# Fitting a helical minibinder to Homeodomain-only protein

A lone tyrosine stands out on one face of Homeodomain-only protein. It is the only aromatic residue in a mostly helical site, where acidic side chains lie among polar and aliphatic ones. This site is the target for an 82-residue minibinder.

The target sequence: MSAETATGPTEDQVEILEYNFNKVDKHPDSTTLCLIAAEAGLSEEETQKWFKQRLAKWRRSEGLPSECRSVTD

The starting binder: EHNETPEQRRRRKMEILRRRIRALQIVIRMSQRRLRELLEELEHASGEERRRVIREIIETMREIILAHERIAELIEQLAALQ

The two are predicted to dock like this:
């Protein structure tokens, strides 16, 4: 089961990352990122990548167009 | 692995929380060592070097404080599972 799981953080790790994204900082500095990575059991590189991707997703969900929408809607 | 009982899941979650706490305790220990080294450096630092050392001390103290706060939160979660 675990040998062919998708790469990336586990469900438990994502829970930790989501908490920090929503409650602490959407764009954490290096010190905060270090602590988040240690808590999640991920590298700082993996953690930074997750936050970058998650922030982009959040910005899209806030109604920013995924492409240049016409003003006519 | 799909036959995990609710009791087995609770124990697994507790074990994960303990590992997270241990990881943060290691960060604290390493930061405290770094802080001692910076305080020794400060005794002999002047000018621009002194400003750099003071900034690093502040950042190291912040790391320790934040790590302690996170450990306290995790301990509360452990207590809720027990």
């Amino acid at each position: 089961m675990s040998a062919e799981t998708a790469t990336g953080p586990t469900e438990d790790q994502v829970e930790i990352l989501e908490y920090n994204f929503n409650k602490v900082d959407k764009h954490p500095d290096s010190t905060t990122l270090c602590l988040i990575a240690a808590e999640a059991g991920l590298s700082e590189e993996e953690t930074q990548k997750w936050f970058k991707q998650r922030l982009a997703k959040w910005r899209r969900s806030e109604g920013l167009p995924s492409e240049c929408r016409s003003v006519t809607d | 692995e799909h036959n995990e009982t609710p009791e087995q899941r609770r124990r697994r979650k507790m074990e994960i929380l303990r590992r997270r706490i241990r990881a943060l305790q290691i960060v604290i220990r390493m930061s405290q060592r770094r802080l001692r080294e910076l305080l020794e450096e400060l005794e002999h630092a002047s000018g621009e070097e002194r400003r750099r050392v003071i900034r690093e001390i502040i950042e190291t103290m912040r790391e320790i404080i934040l790590a302690h706060e996170r450990i306290a939160e995790l301990i509360e979660q452990l207590a809720a599972l027990q």

The structures and binding effects described here all come from computer predictions, with nothing measured in a lab. Each candidate makes one mutation in the template, meaning the best design so far.

## Along the binder's first helix

What does V27→S do? The starting design has no reliable placement on the target, so the contacts of binder V27 are unknown. The candidate ranks lower. Its placement is uncertain too, so no contact explains the cost of trading valine for a small polar residue.

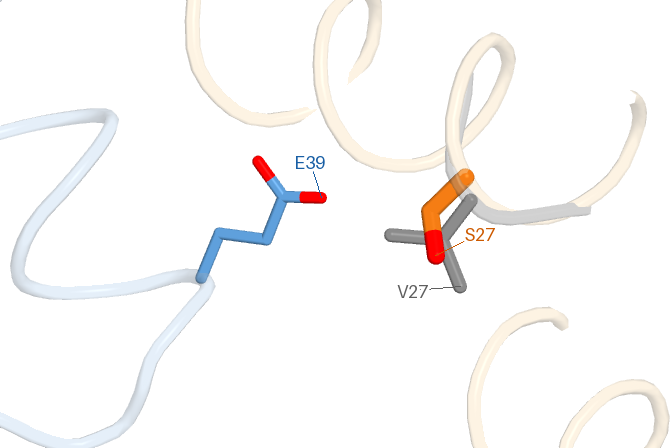
V27→S near target E39, with the old binder laid onto the new pose, the old side chain gray, the new one orange and the target blue. Throughout, dashed lines are the polar contacts of just the one model drawn; the text follows the consensus of the predictions, so the two can differ.

How does R20→V fare? The binder's long, positively charged R20 has no identifiable partner at this stage. Predicted affinity decreases. The complex stays unresolved, though giving up a positive charge may be unhelpful against an acidic site.

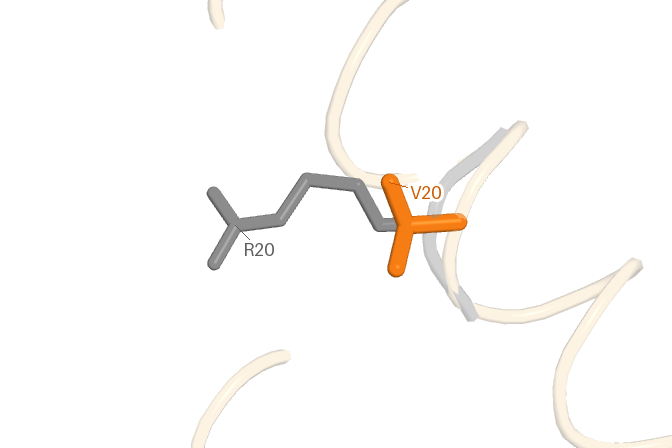
R20→V, with the old binder laid onto the new pose and no target residue close enough to draw.

Does an aromatic ring suit position 24? L24→F enlarges a binder leucine whose contacts are also undefined. The predicted effect is negative, and the starting design remains the template. Without a dependable pose, the cause is unclear.

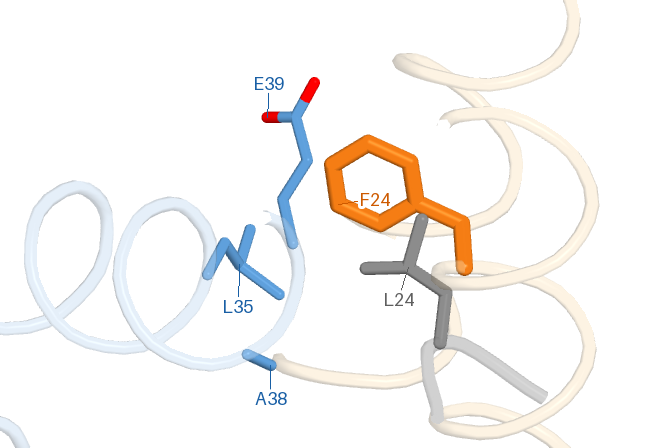
L24→F with target L35, A38 and E39.

## The second helix near target Y19

What about a ring on the other helix, with L74→Y? Binder L74 likewise has no assignable contacts. Predicted affinity increases greatly, and this candidate becomes the template.

The binder now has a defined pose, in which Y74 rests against target Y19 and E39 and hydrogen-bonds to E39. Tyrosine probably suits this mixed patch because it offers both a flat surface for packing and a hydroxyl for the carboxylate. Leucine's side chain cannot make that bond.

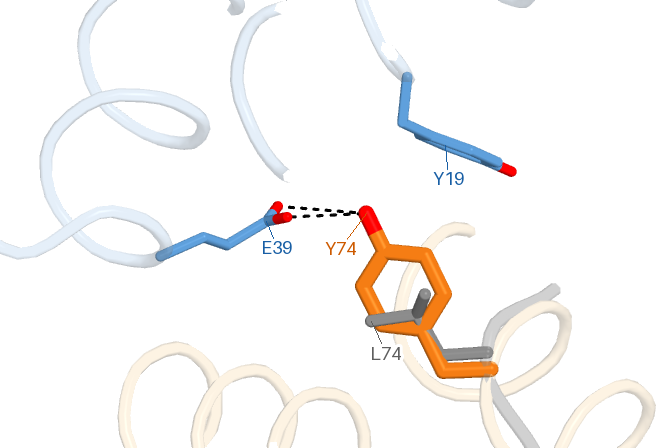
L74→Y with target Y19 and E39, the old binder laid onto the new pose.

What happens one turn along, with Q77→F? In the template, binder Q77 hydrogen-bonds to target Y19. The mutation is predicted to weaken binding sharply. The binder can no longer be placed reliably, which suggests that a nonpolar ring is a poor substitute for the amide's hydrogen bond, even beside an aromatic partner.

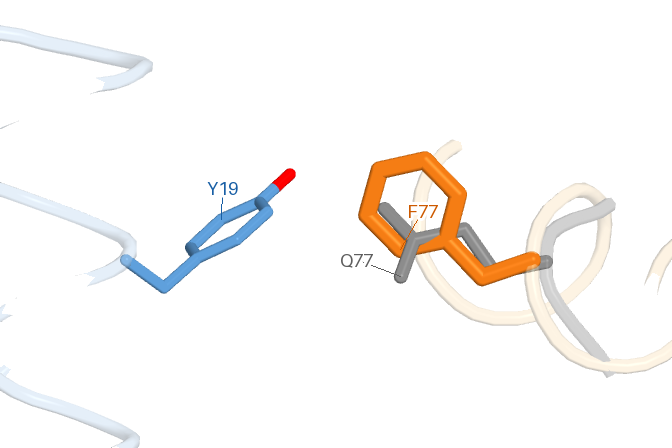
Q77→F with target Y19, the variant laid onto the template's pose.

Does E73→T make a difference? Binder E73 only grazes target Y19. Predicted binding is essentially unchanged, and the template keeps its glutamate. Threonine brushes Y19 just as lightly, so neither length nor charge seems to matter much here.

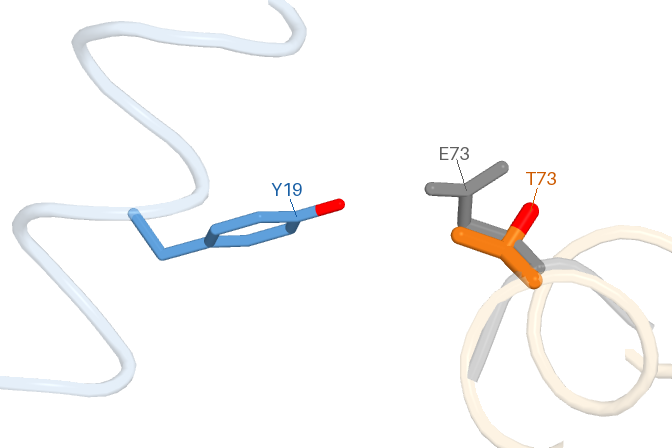
E73→T with target Y19.

## Around target E39

How does the site respond to A23→E? Binder A23, on the first helix, makes faint contact with target A38 and E39. The candidate ranks far lower. Its pose is uncertain, but a plausible reason is that glutamate brings bulk and negative charge right beside the target's own E39.

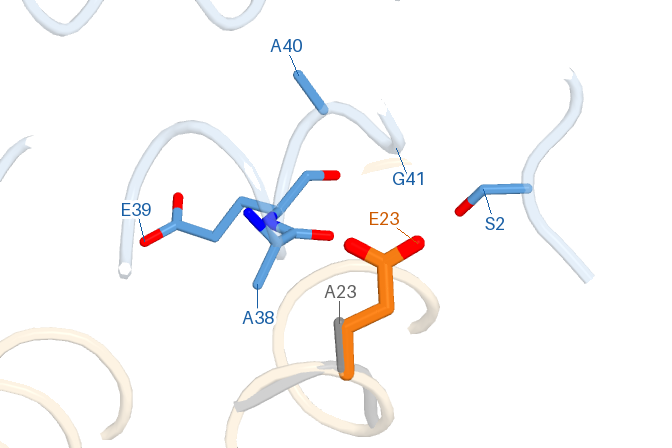
A23→E with target A38, E39, A40 and G41, the variant laid onto the template's pose.

What does R20→W bring? In the template's pose, binder R20 lies against target I16 and E39 and forms a salt bridge with E39. Predicted binding is greatly reduced, and no dependable pose remains. Tryptophan, like valine earlier, cannot pair charges with glutamate, so both results fit a need for a long, positive side chain.

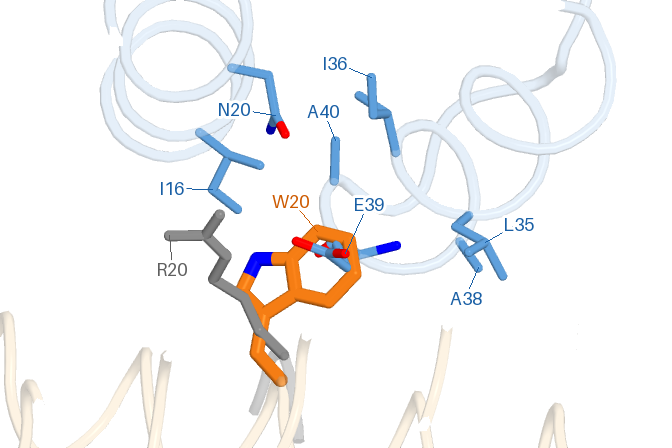
R20→W among target residues including I16, L35 and E39, the variant laid onto the template's pose.

And R70→L, on the second helix? Binder R70 hydrogen-bonds to target N20, leans on L35 and forms a salt bridge with E39. Predicted affinity decreases steeply. The complex becomes ill-defined, probably because leucine can mimic the hydrocarbon stem of arginine but offers nothing in place of its charged tip.

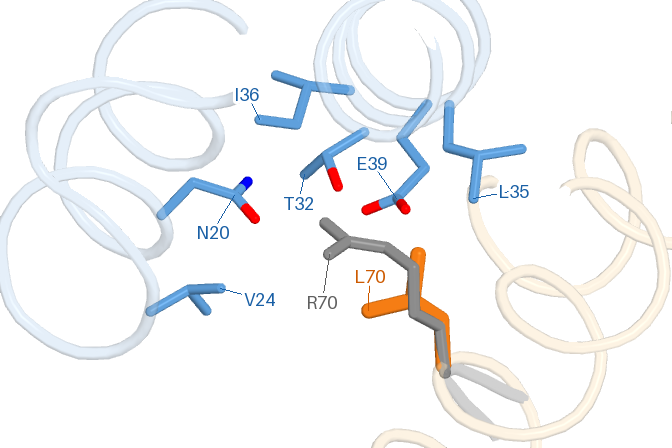
R70→L among target residues including N20, L35 and E39, the variant laid onto the template's pose.

## The binder's N-terminus

Does the first residue of the chain matter? E1→H replaces a loop glutamate that has no consistent contact with the target. Predicted binding is improved, and H1 joins Y74 in the template.

Binder H1 sits against target E11, makes a backbone hydrogen bond with it and also hydrogen-bonds to D12. The gain may come from these contacts, from removing a negative charge near an acidic patch, or from both.

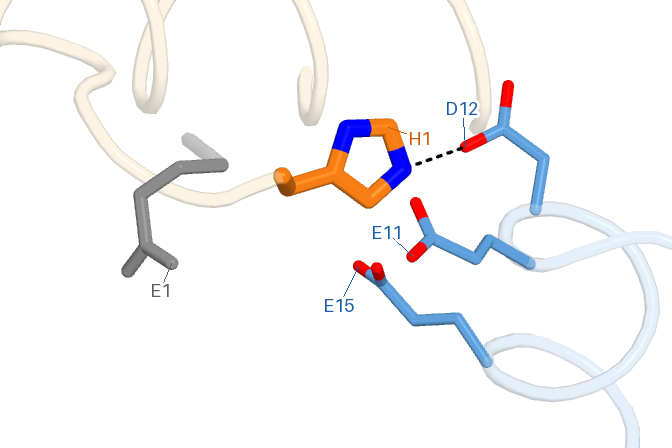
E1→H with target E11, D12 and E15, the old binder laid onto the new pose.

## Around target T31 and L35

What follows from E63→W? Binder E63, on the second helix, rests against target T31. The predicted effect is strongly negative. The candidate has no trustworthy placement, perhaps because the large indole ring does not fit where glutamate does.

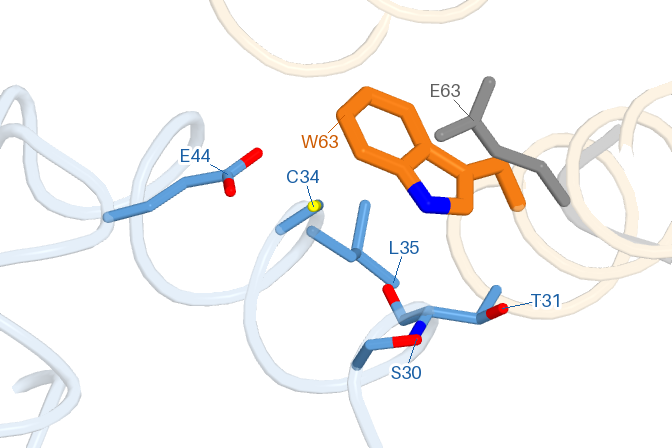
E63→W among target residues including T31, C34 and L35.

Is a positive charge useful at position 24? L24→K replaces a binder leucine that nestles against target L35 and E39. This candidate ranks much lower, and its pose is unresolved. Lysine could in principle pair with E39, but it would also put a charge against nonpolar L35. Together with the phenylalanine result, this suggests that both the shape and the hydrophobicity of leucine matter.

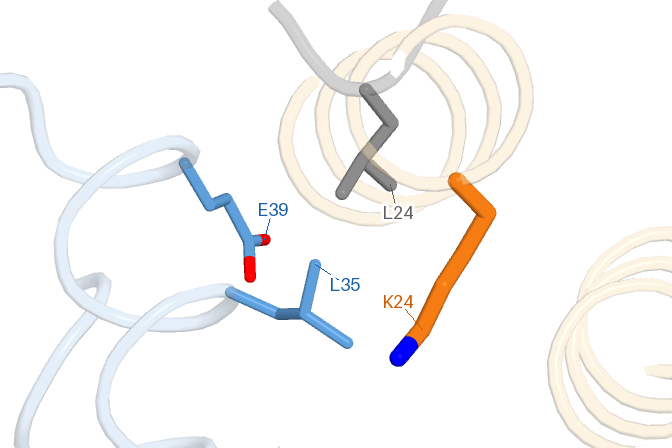
L24→K with target L35 and E39.

How does R62→H compare? Binder R62, on the second helix, forms a salt bridge with D29 in a target loop and hydrogen-bonds to T31. The mutation is predicted to weaken binding substantially. Histidine keeps only a glancing contact with T31. Being shorter and mostly neutral, it is probably unable to stand in for arginine opposite D29.

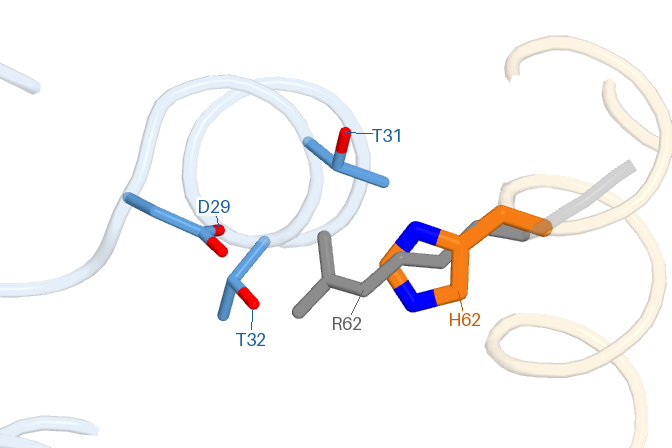
R62→H with target D29, T31 and T32.

## Along the binder's second helix

What does a hydrophobic residue do at position 73? E73→L replaces the binder glutamate that skims target Y19. Predicted affinity stays about the same, and E73 is retained. Leucine hardly reaches Y19 either. With acidic, polar and nonpolar residues faring alike, this position appears peripheral.

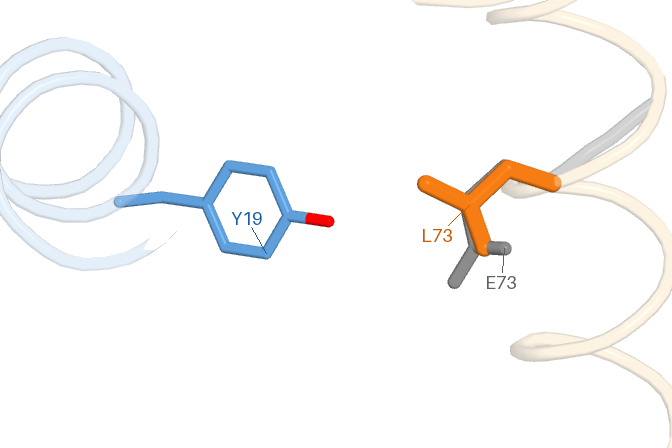
E73→L with target Y19.

What about the same exchange at position 63? E63→L replaces the binder glutamate lying against target T31. Predicted binding is sharply reduced.

Leucine packs against both T31 and L35 of the target, yet contacts disappear elsewhere. Binder H1 no longer packs against target E11, binder R12 loses its salt bridge to target E15, and binder I16 parts from target I16. The new local packing may shift the binder at the expense of the far end of the site. Since tryptophan also ranks far lower, added hydrophobic surface seems poorly suited to this position.

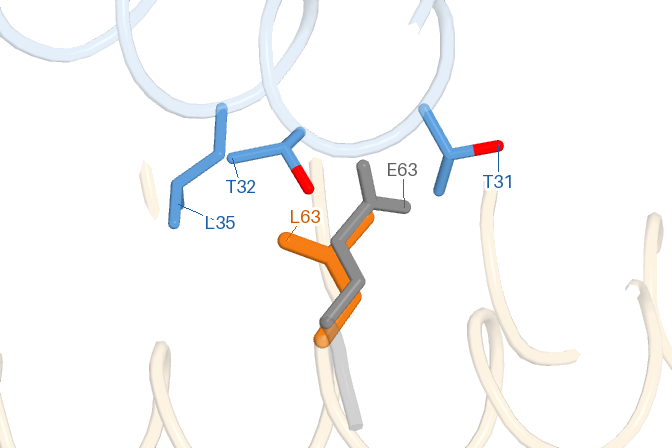
E63→L with target T31, T32 and L35, the old binder laid onto the new pose.

How does a ring with a hydroxyl fare at position 70? R70→Y replaces the binder arginine that links target N20, L35 and E39. Predicted affinity decreases greatly, and the binder's placement becomes uncertain. Tyrosine can pack and hydrogen-bond, but like leucine it lacks the positive charge and flexible reach that this position seems to need.

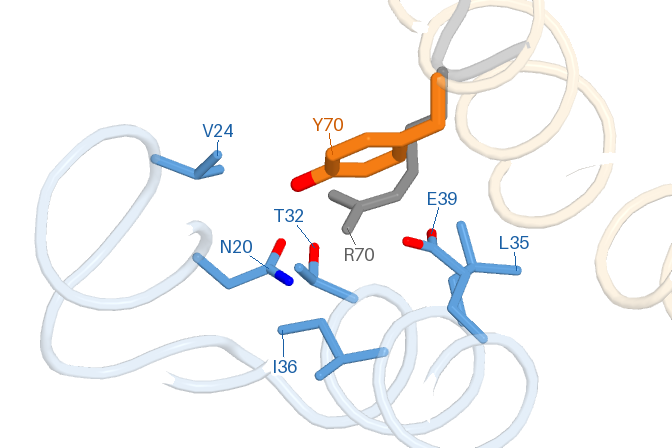
R70→Y among target residues including N20, L35 and E39, the variant laid onto the template's pose.

## The whole interface

The best design carries L74→Y and E1→H. It ranks far higher than the start, and its interface is predicted with confidence.

Its sequence: HHNETPEQRRRRKMEILRRRIRALQIVIRMSQRRLRELLEELEHASGEERRRVIREIIETMREIILAHERIAEYIEQLAALQ

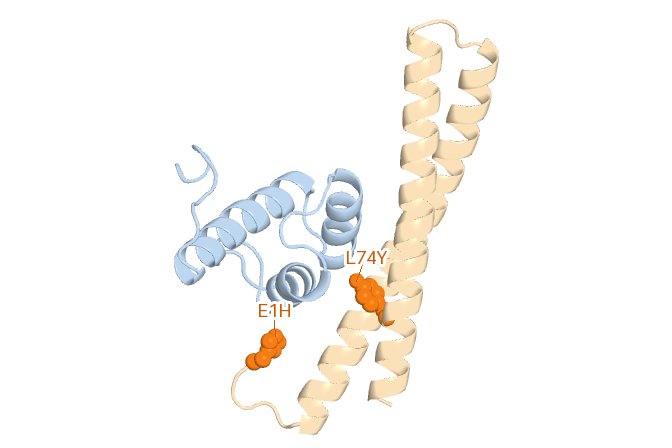
The final complex, with the target pale blue, the binder pale orange and the side chains that differ from the start shown as orange spheres.

The predictions favor a binder that meets the target's acidic residues with long, positive side chains: R20 and R70 for target E39, and R62 for target D29. Binder R12 pairs similarly with target E15, though no candidate varies it. At the N-terminus, histidine is preferred to glutamate beside target E11 and D12.

Near target Y19, the favored residues can hydrogen-bond: tyrosine at 74, which also supplies aromatic packing, and glutamine at 77. Aliphatic packing comes from binder L24 against target L35, supported in the model by the binder's untested I16, L66 and A67. Position 63 does best as glutamate among the residues tried, while position 73 tolerates varied chemistry.

The predictions argue against replacing the arginines at 20, 62 and 70, putting an acid at 23 or a serine at 27, exchanging L24 for a ring or a charge, and making 63 or 77 hydrophobic. They favor extra packing where it leaves the surrounding salt bridges and hydrogen bonds in place.